Target, an EthD domain-containing protein from Actinomycetes: MPKLIGLFHRKDGLSAAEFRDYYENHHAPFAMSHFAHLFASYTRNYVDAPYADDGAPSHHDGVDVVTEIVFHDESAMHEMFAMAEQDPSLRGAIAADEAAFMNREANRILLVTDHESSAGPGPAEY

Starting nanobody, numbered sequentially rather than by an antibody scheme: QVKLEESGGGSVQTGGSLRLTCAASGRLLFDLVVGWFRQAPGKEREFVSGISFIGRPFGYADSVKGRFTISRDNAKNTVDLQMNSLKPEDTAIYYCAAGFGLFYDTDEDDYDYWGQGTQVTVSS

The two are predicted to dock like this:
Amino acid sequence: MPKLIGLFHRKDGLSAAEFRDYYENHHAPFAMSHFAHLFASYTRNYVDAPYADDGAPSHHDGVDVVTEIVFHDESAMHEMFAMAEQDPSLRGAIAADEAAFMNREANRILLVTDHESSAGPGPAEY
Amino acid sequence: QVKLEESGGGSVQTGGSLRLTCAASGRLLFDLVVGWFRQAPGKEREFVSGISFIGRPFGYADSVKGRFTISRDNAKNTVDLQMNSLKPEDTAIYYCAAGFGLFYDTDEDDYDYWGQGTQVTVSS
């Protein structure tokens, strides 16, 4: 199953809470309304801990969220791109919504291949 | 900051071929949308072709379809425009442009970085 990883940064001037609120209540529902049928999963992993004492997190260079999109197959991934490429209104709306809460220049998007290890037994019970 | 540089321009006769290359420094292109634009003398700059970061071409202008091929090489950090069966009306300055996000369109205002352009001249 193809997987995209987004390493996303909040727009300057937003708190982490404001960024999360926008993503969860506006951007993610917008994306789901168009692409949910193509996604096997759609996960936002928000960074909870601030970086060490070498900087304040309010406008830091660190990643604010690690987003994971898993598509059902290669065809589903290509369909998402095709839908946006063929619909200027949809493209424009996506770009505008991202610009409302993300620092798009800082963002990175990765097409990845998963490798898993088997889980170990658990800690012994007491 | 991204810096884009076009190369491969020059003069060619009708029916000839050229390969333009857009090379980036300061950032890898693999997660950017890249487009080629051109501007003929006295005309507005127009979209020629674009390519998504997954390697999907997302348009060819009707005037170049079947003759031009856009491709991406993430290992070399380049995007190429192969131009075959060139015609005098293809004479223009060709620009490479890059934009952020998963999706872009044919509107030049949606591109954030621009190269300085390379001249292509097709003689009769």

The structures and binding effects described here are a model's predictions, plausible but not measured.

## Candidate 1: position 52

With asparagine in place of Ser52 in the binder's CDR2, predicted affinity is essentially unchanged. The serine rests against target Phe81, whereas the asparagine hydrogen-bonds to target Glu85. Meanwhile, binder Arg56 loses its hydrogen bond and packing with target His78, so gains and losses may cancel. The starting design remains the parent, the design on which the next swap is made.

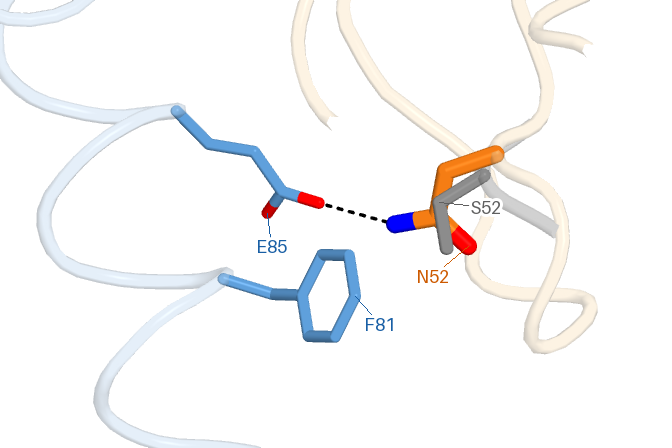
Asparagine (orange) in place of binder Ser52 (gray), with target Phe81 and Glu85 in blue. The close-ups each come from a single predicted structure, whose polar contacts are dashed; the text follows the consensus of the predictions, so the two can differ.

## Candidate 2: position 104

Tryptophan in place of Tyr104 in CDR3 leaves predicted affinity about level. Both residues hydrogen-bond to target Arg91 through the backbone. The larger ring adds packing against target Glu85, while binder Arg56 comes away from target Phe81. The extra bulk brings no evident net benefit, and the swap is not kept.

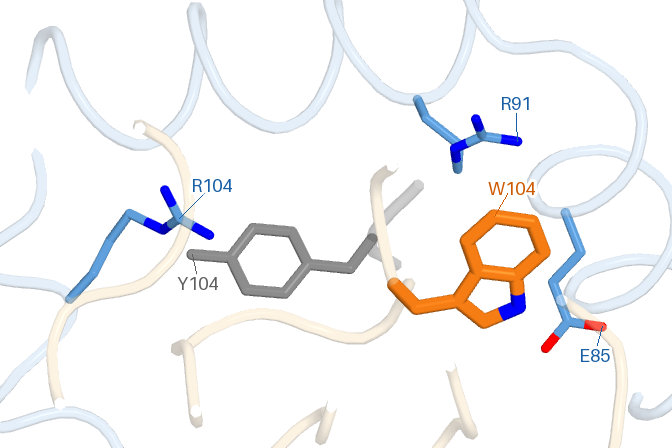
Tryptophan in place of binder Tyr104, with target Glu85, Arg91 and Arg104.

## Candidate 3: position 53

Tryptophan in place of Phe53 in CDR2 is predicted to weaken binding. The phenylalanine sits in a hydrophobic patch formed by target Leu4, Phe81 and Ile109. The tryptophan cannot be placed reliably, so its contacts are unknown. It may be too large for this space between the target's helix and strands. The parent keeps Phe53.

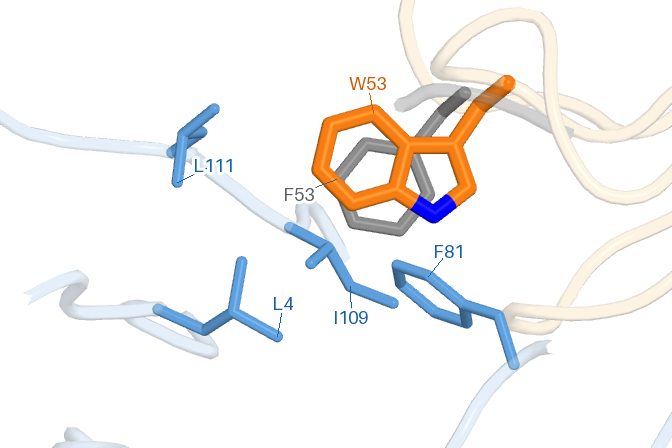
Tryptophan in place of binder Phe53, with target Leu4, Phe81, Ile109 and Leu111.

## Candidate 4: position 104

Isoleucine in place of binder Tyr104 makes little difference to predicted affinity. The backbone hydrogen bond to target Arg91 gives way to a glancing contact with the same residue. In this parent, neither that bond nor an aromatic ring at the position seems essential. Tyrosine stays.

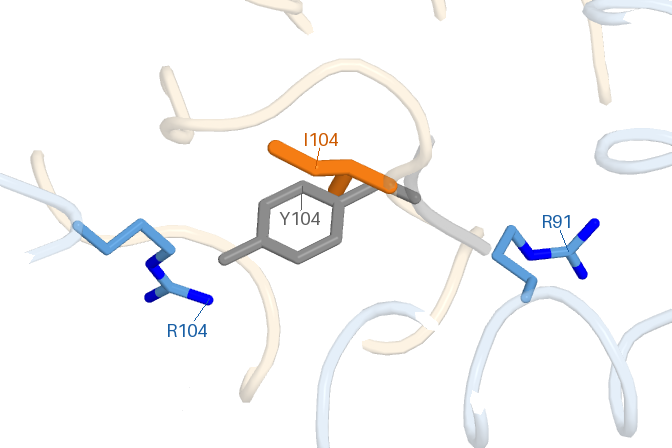
Isoleucine in place of binder Tyr104, with target Arg91 and Arg104.

## Candidate 5: position 53

Predicted affinity increases with methionine in place of binder Phe53. Methionine retains the packing against target Phe81 and Ile109, although it does not reach target Leu4 as the ring does. Taken with the tryptophan result, this suggests that a slim, flexible hydrophobic chain fits the patch more comfortably than a rigid aromatic one. This candidate becomes the parent.

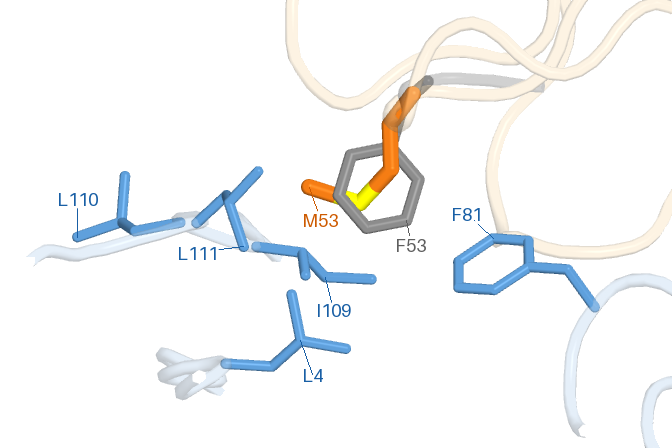
Methionine in place of binder Phe53, with target Leu4, Phe81, Ile109, Leu110 and Leu111.

## Candidate 6: positions 100 and 106

Leucine in place of Phe100 and proline in place of Thr106, both in CDR3, are together predicted to strengthen binding. Leucine preserves the backbone hydrogen bond to target Arg104 and the packing against target Glu105, but gives up the ring's packing against Arg104. The threonine has no consistent target contact, and the proline only grazes target Arg91. Elsewhere, binder Tyr104 settles against target Glu85, and binder Tyr113 loses its hydrogen bond to target Glu105.

Proline may stiffen the loop in a useful shape, or leucine may fit better, but their effects cannot be separated. Both swaps pass into the new parent.

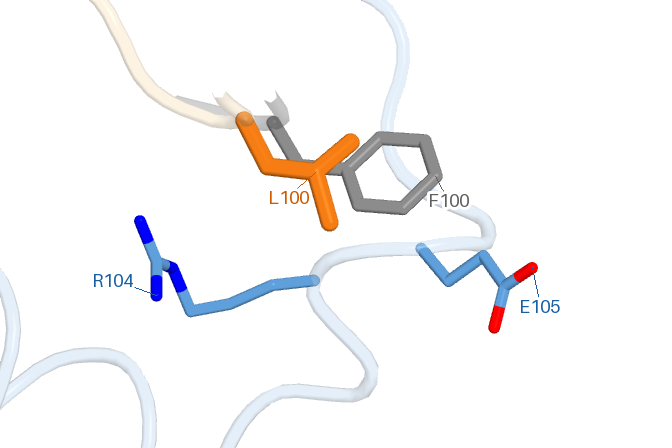
Leucine in place of binder Phe100, with target Arg104 and Glu105.

## Candidate 7: position 100

With glutamate in place of binder Leu100, predicted affinity decreases sharply. The glutamate forms a salt bridge with target Arg108, but loses leucine's packing against target Glu105 and the backbone hydrogen bond to target Arg104. CDR1 is disturbed too: Arg27 loses its hydrogen bond to the backbone of target Glu105, and binder Asp31 no longer lies against target Arg108.

The new charge may be repelled by Glu105 and may compete with Asp31 for the arginine. A salt bridge can apparently cost more than it brings, and the parent keeps Leu100.

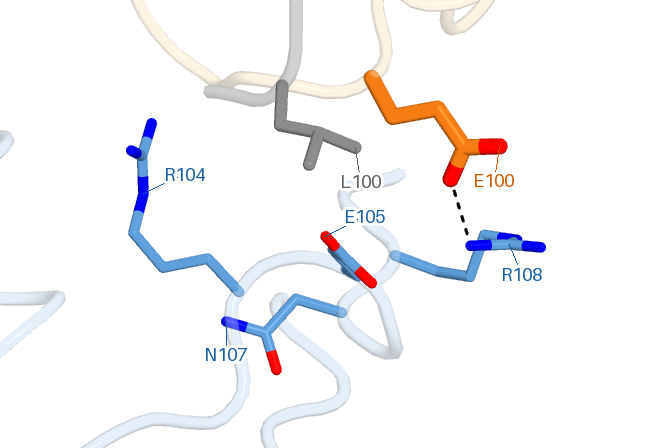
Glutamate in place of binder Leu100, with target Arg104, Glu105, Asn107 and Arg108.

## Candidate 8: position 52

Asparagine in place of binder Ser52, now on a parent carrying Met53, Leu100 and Pro106, gives higher predicted affinity. Serine contacts only target Phe81. Asparagine keeps that contact and adds both packing and a hydrogen bond with target Glu85. Binder Phe103 gains contact with Glu85 as it leaves target Met80, and binder Leu100 loses its backbone hydrogen bond to target Arg104.

The same swap is neutral in candidate 1, where asparagine gains Glu85 but gives up Phe81. The intervening swaps may let it engage both. Asn52 is carried forward.

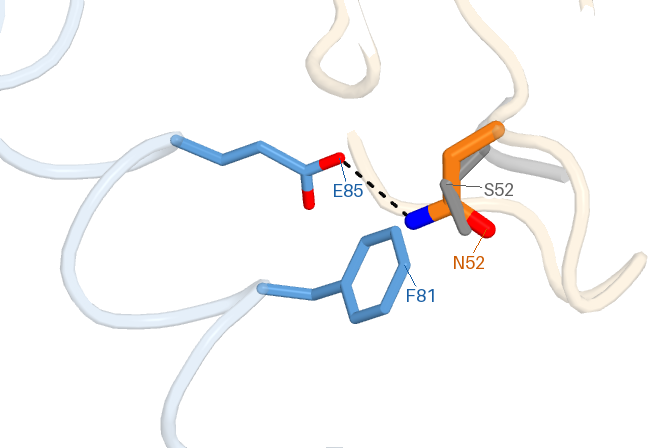
Asparagine in place of binder Ser52, with target Phe81 and Glu85.

## Candidate 9: position 102

Predicted affinity holds steady with isoleucine in place of Leu102 in CDR3. Either isomer lies against target Phe81 and Ile109, and binder Phe103 regains contact with target Met80. The site seems to accept either branching pattern in a hydrophobic side chain of this size. The parent is unchanged.

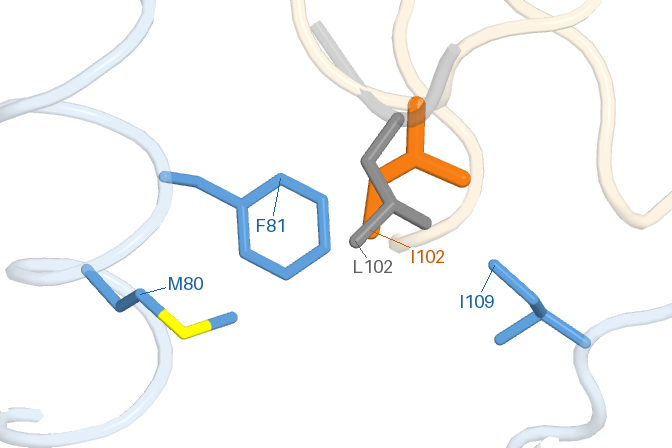
Isoleucine in place of binder Leu102, with target Met80, Phe81 and Ile109.

## Candidate 10: positions 28 and 52

With serine in place of Leu28 in CDR1 and serine in place of Asn52 in CDR2, predicted affinity is lower. Leu28 only brushes target Arg108, and its replacement has no lasting contact. Ser52 still meets target Phe81 but lacks the packing and hydrogen bond with target Glu85, from which binder Phe103 also withdraws.

The swap at position 52 undoes candidate 8 and could account for the decline, though a contribution from position 28 cannot be excluded. Neither is kept.

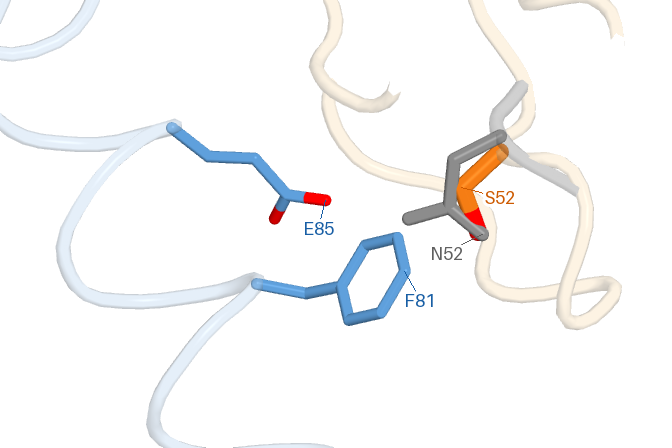
Serine in place of binder Asn52, with target Phe81 and Glu85.

## Candidate 11: positions 56 and 103

Phenylalanine in place of Arg56 in CDR2, combined with leucine in place of Phe103 in CDR3, is predicted to weaken binding. Arg56 leans on target His78, while the phenylalanine replacing it finds no stable partner. Phe103 spans target Phe81, Ala84, Glu85, Arg91 and Ile94, of which leucine reaches only Phe81 and Ala84. Binder Tyr104 also loses its packing against Glu85.

Both swaps thin the interface along the target's helices, so either or both may be responsible. The parent retains Arg56 and Phe103.

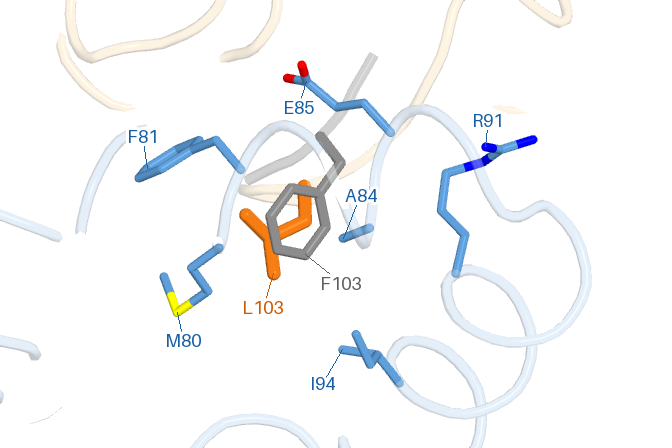
Leucine in place of binder Phe103, with target Met80, Phe81, Ala84, Glu85, Arg91 and Ile94.

## Candidate 12: position 52

Aspartate in place of binder Asn52 decreases predicted affinity. The shapes are similar, but aspartate lacks the amide that can donate a hydrogen bond, and it sets a negative charge beside target Glu85. The hydrogen bond disappears, along with the packing against target Phe81 and Glu85. Binder Phe103 trades its Glu85 contact for target Met80. Charge repulsion and the missing donor are the likely causes, and Asn52 stays.

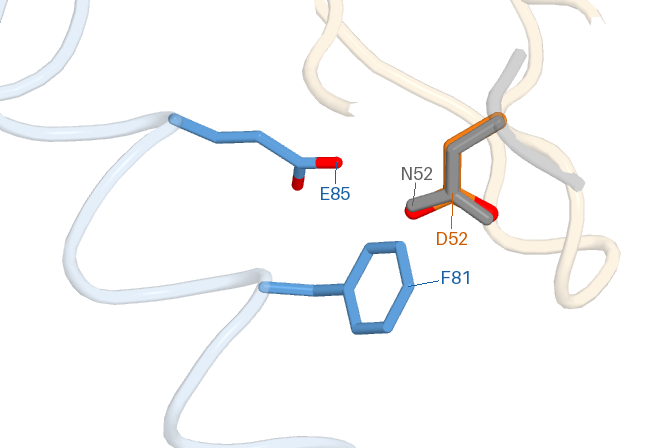
Aspartate in place of binder Asn52, with target Phe81 and Glu85.

## Candidate 13: position 110

Glutamate in place of Asp110 in CDR3 is predicted to strengthen binding. Neither residue makes sustained contact with the target, so the contacts do not explain the gain. An indirect effect on the loop's shape is possible but speculative. The candidate with Glu110 becomes the parent.

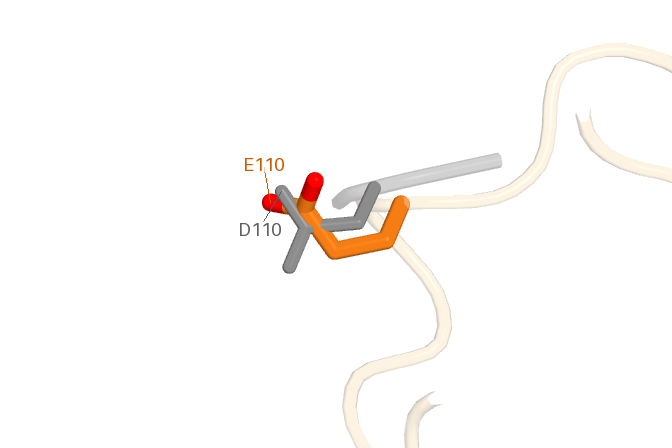
Glutamate in place of binder Asp110, with no target residue near enough to be drawn.

## Candidate 14: position 58

With threonine in place of Phe58 in CDR2, predicted affinity is about the same. Although Phe58 touches target Glu85 in the starting design, it has no regular contact in this parent, and neither does threonine. Binder Arg27 loses its hydrogen bond to the backbone of target Asn107, and binder Tyr104 loses its backbone hydrogen bond to Glu85, without evident cost. The swap is set aside.

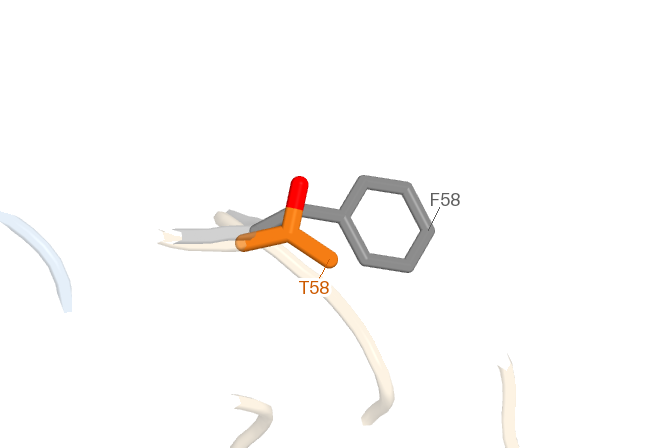
Threonine in place of binder Phe58, with no target residue close enough to show.

## Candidate 15: position 53

Phenylalanine in place of binder Met53 restores the starting residue, and predicted affinity is much lower. Both side chains contact target Phe81 and Ile109, but the ring reaches target Leu4 where methionine now reaches target Leu110. Binder Ile54 comes off target His78 and binder Leu102 off target Phe81, while binder Pro57 picks up target Glu85.

The rigid ring may push its neighbours out of their close fit. The direction agrees with candidate 5, and the larger effect suggests that the interface now depends more on methionine. Met53 stays.

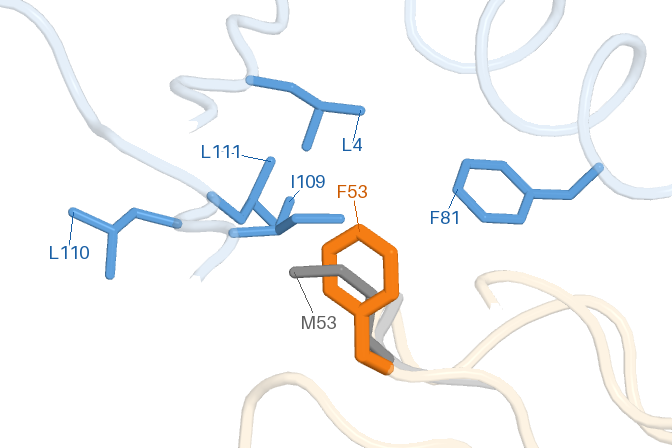
Phenylalanine in place of binder Met53, with target Leu4, Phe81, Ile109, Leu110 and Leu111.

## Candidate 16: position 100

Glutamine in place of binder Leu100 lowers predicted affinity. Like leucine, it lies against target Glu105, and it adds a hydrogen bond to that residue's backbone. Binder Arg56 gains a backbone hydrogen bond to target His78, and binder Pro57 meets target Phe81. However, CDR1 loses hydrogen bonds to the target's backbone, from Arg27 to target Glu105 and Asn107 and from Asp31 to target Ile109.

As with glutamate, a polar side chain here seems to find a partner at CDR1's expense. The parent keeps leucine.

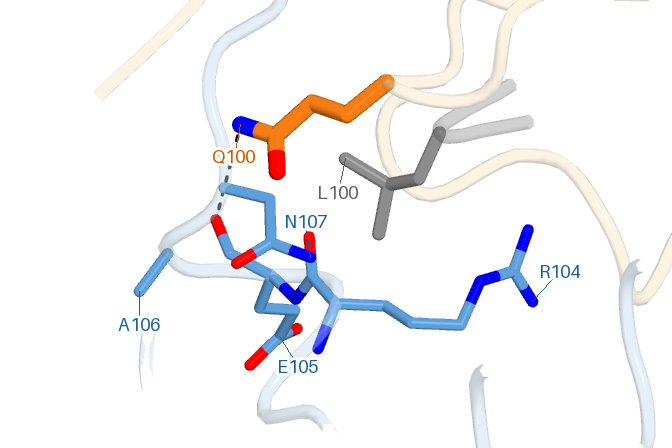
Glutamine in place of binder Leu100, with target Arg104, Glu105, Ala106 and Asn107.

## Candidate 17: position 104

Phenylalanine in place of binder Tyr104 has no appreciable effect on predicted affinity. Removing the hydroxyl eliminates the side-chain hydrogen bond to target Glu85, while the packing and backbone hydrogen bond with that residue persist. The hydroxyl appears to add little, consistent with the earlier tolerance of tryptophan and isoleucine. The parent stands.

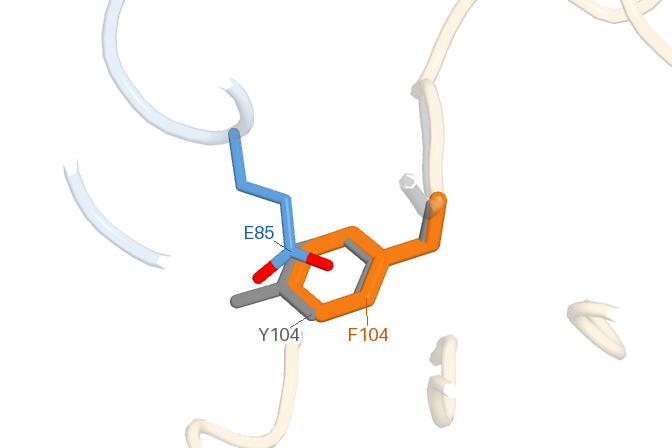
Phenylalanine in place of binder Tyr104, with target Glu85.

## The resulting design

The best design overall is candidate 13: QVKLEESGGGSVQTGGSLRLTCAASGRLLFDLVVGWFRQAPGKEREFVSGINMIGRPFGYADSVKGRFTISRDNAKNTVDLQMNSLKPEDTAIYYCAAGLGLFYDPDEDEYDYWGQGTQVTVSS

It carries asparagine in place of Ser52, methionine in place of Phe53, leucine in place of Phe100, proline in place of Thr106 and glutamate in place of Asp110. Its predicted affinity is far higher than that of the starting nanobody, and its interface is modelled with confidence.

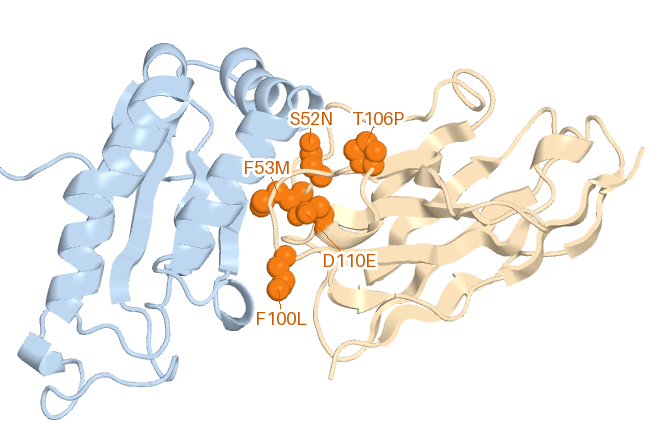
The whole final complex, with the target in pale blue, the binder in pale orange and the side chains that differ from the start as orange spheres.

## What the predictions favor

The predictions favor a closely fitted hydrophobic centre over target Phe81 and Ile109. Binder position 53 does best with flexible methionine, position 102 accepts leucine or isoleucine, and binder Ile54 and Phe103 extend the packing along the target's helices. Phe103 covers more of the target than leucine does, though its value is not separated from that of binder Arg56.

Around this centre, they favor a neutral hydrogen-bond donor, asparagine, at binder position 52 facing target Glu85, a benefit seen only after other swaps are in place. At position 100 they favor nonpolar leucine, which leaves binder Arg27 and Asp31 bonded to the target's backbone. Binder Phe30 against target Leu110 and the salt bridge from binder Asp105 to target Arg91 appear in both the starting and final designs but are untested. Binder positions 58 and 104 tolerate the swaps tried. Pro106 shares its credit with Leu100, and Glu110 helps for reasons the contacts do not reveal.

The predictions argue against aromatic rings at binder position 53, a negative charge at position 52, and glutamate or glutamine at position 100, where a new salt bridge or hydrogen bond comes with the loss of CDR1 contacts.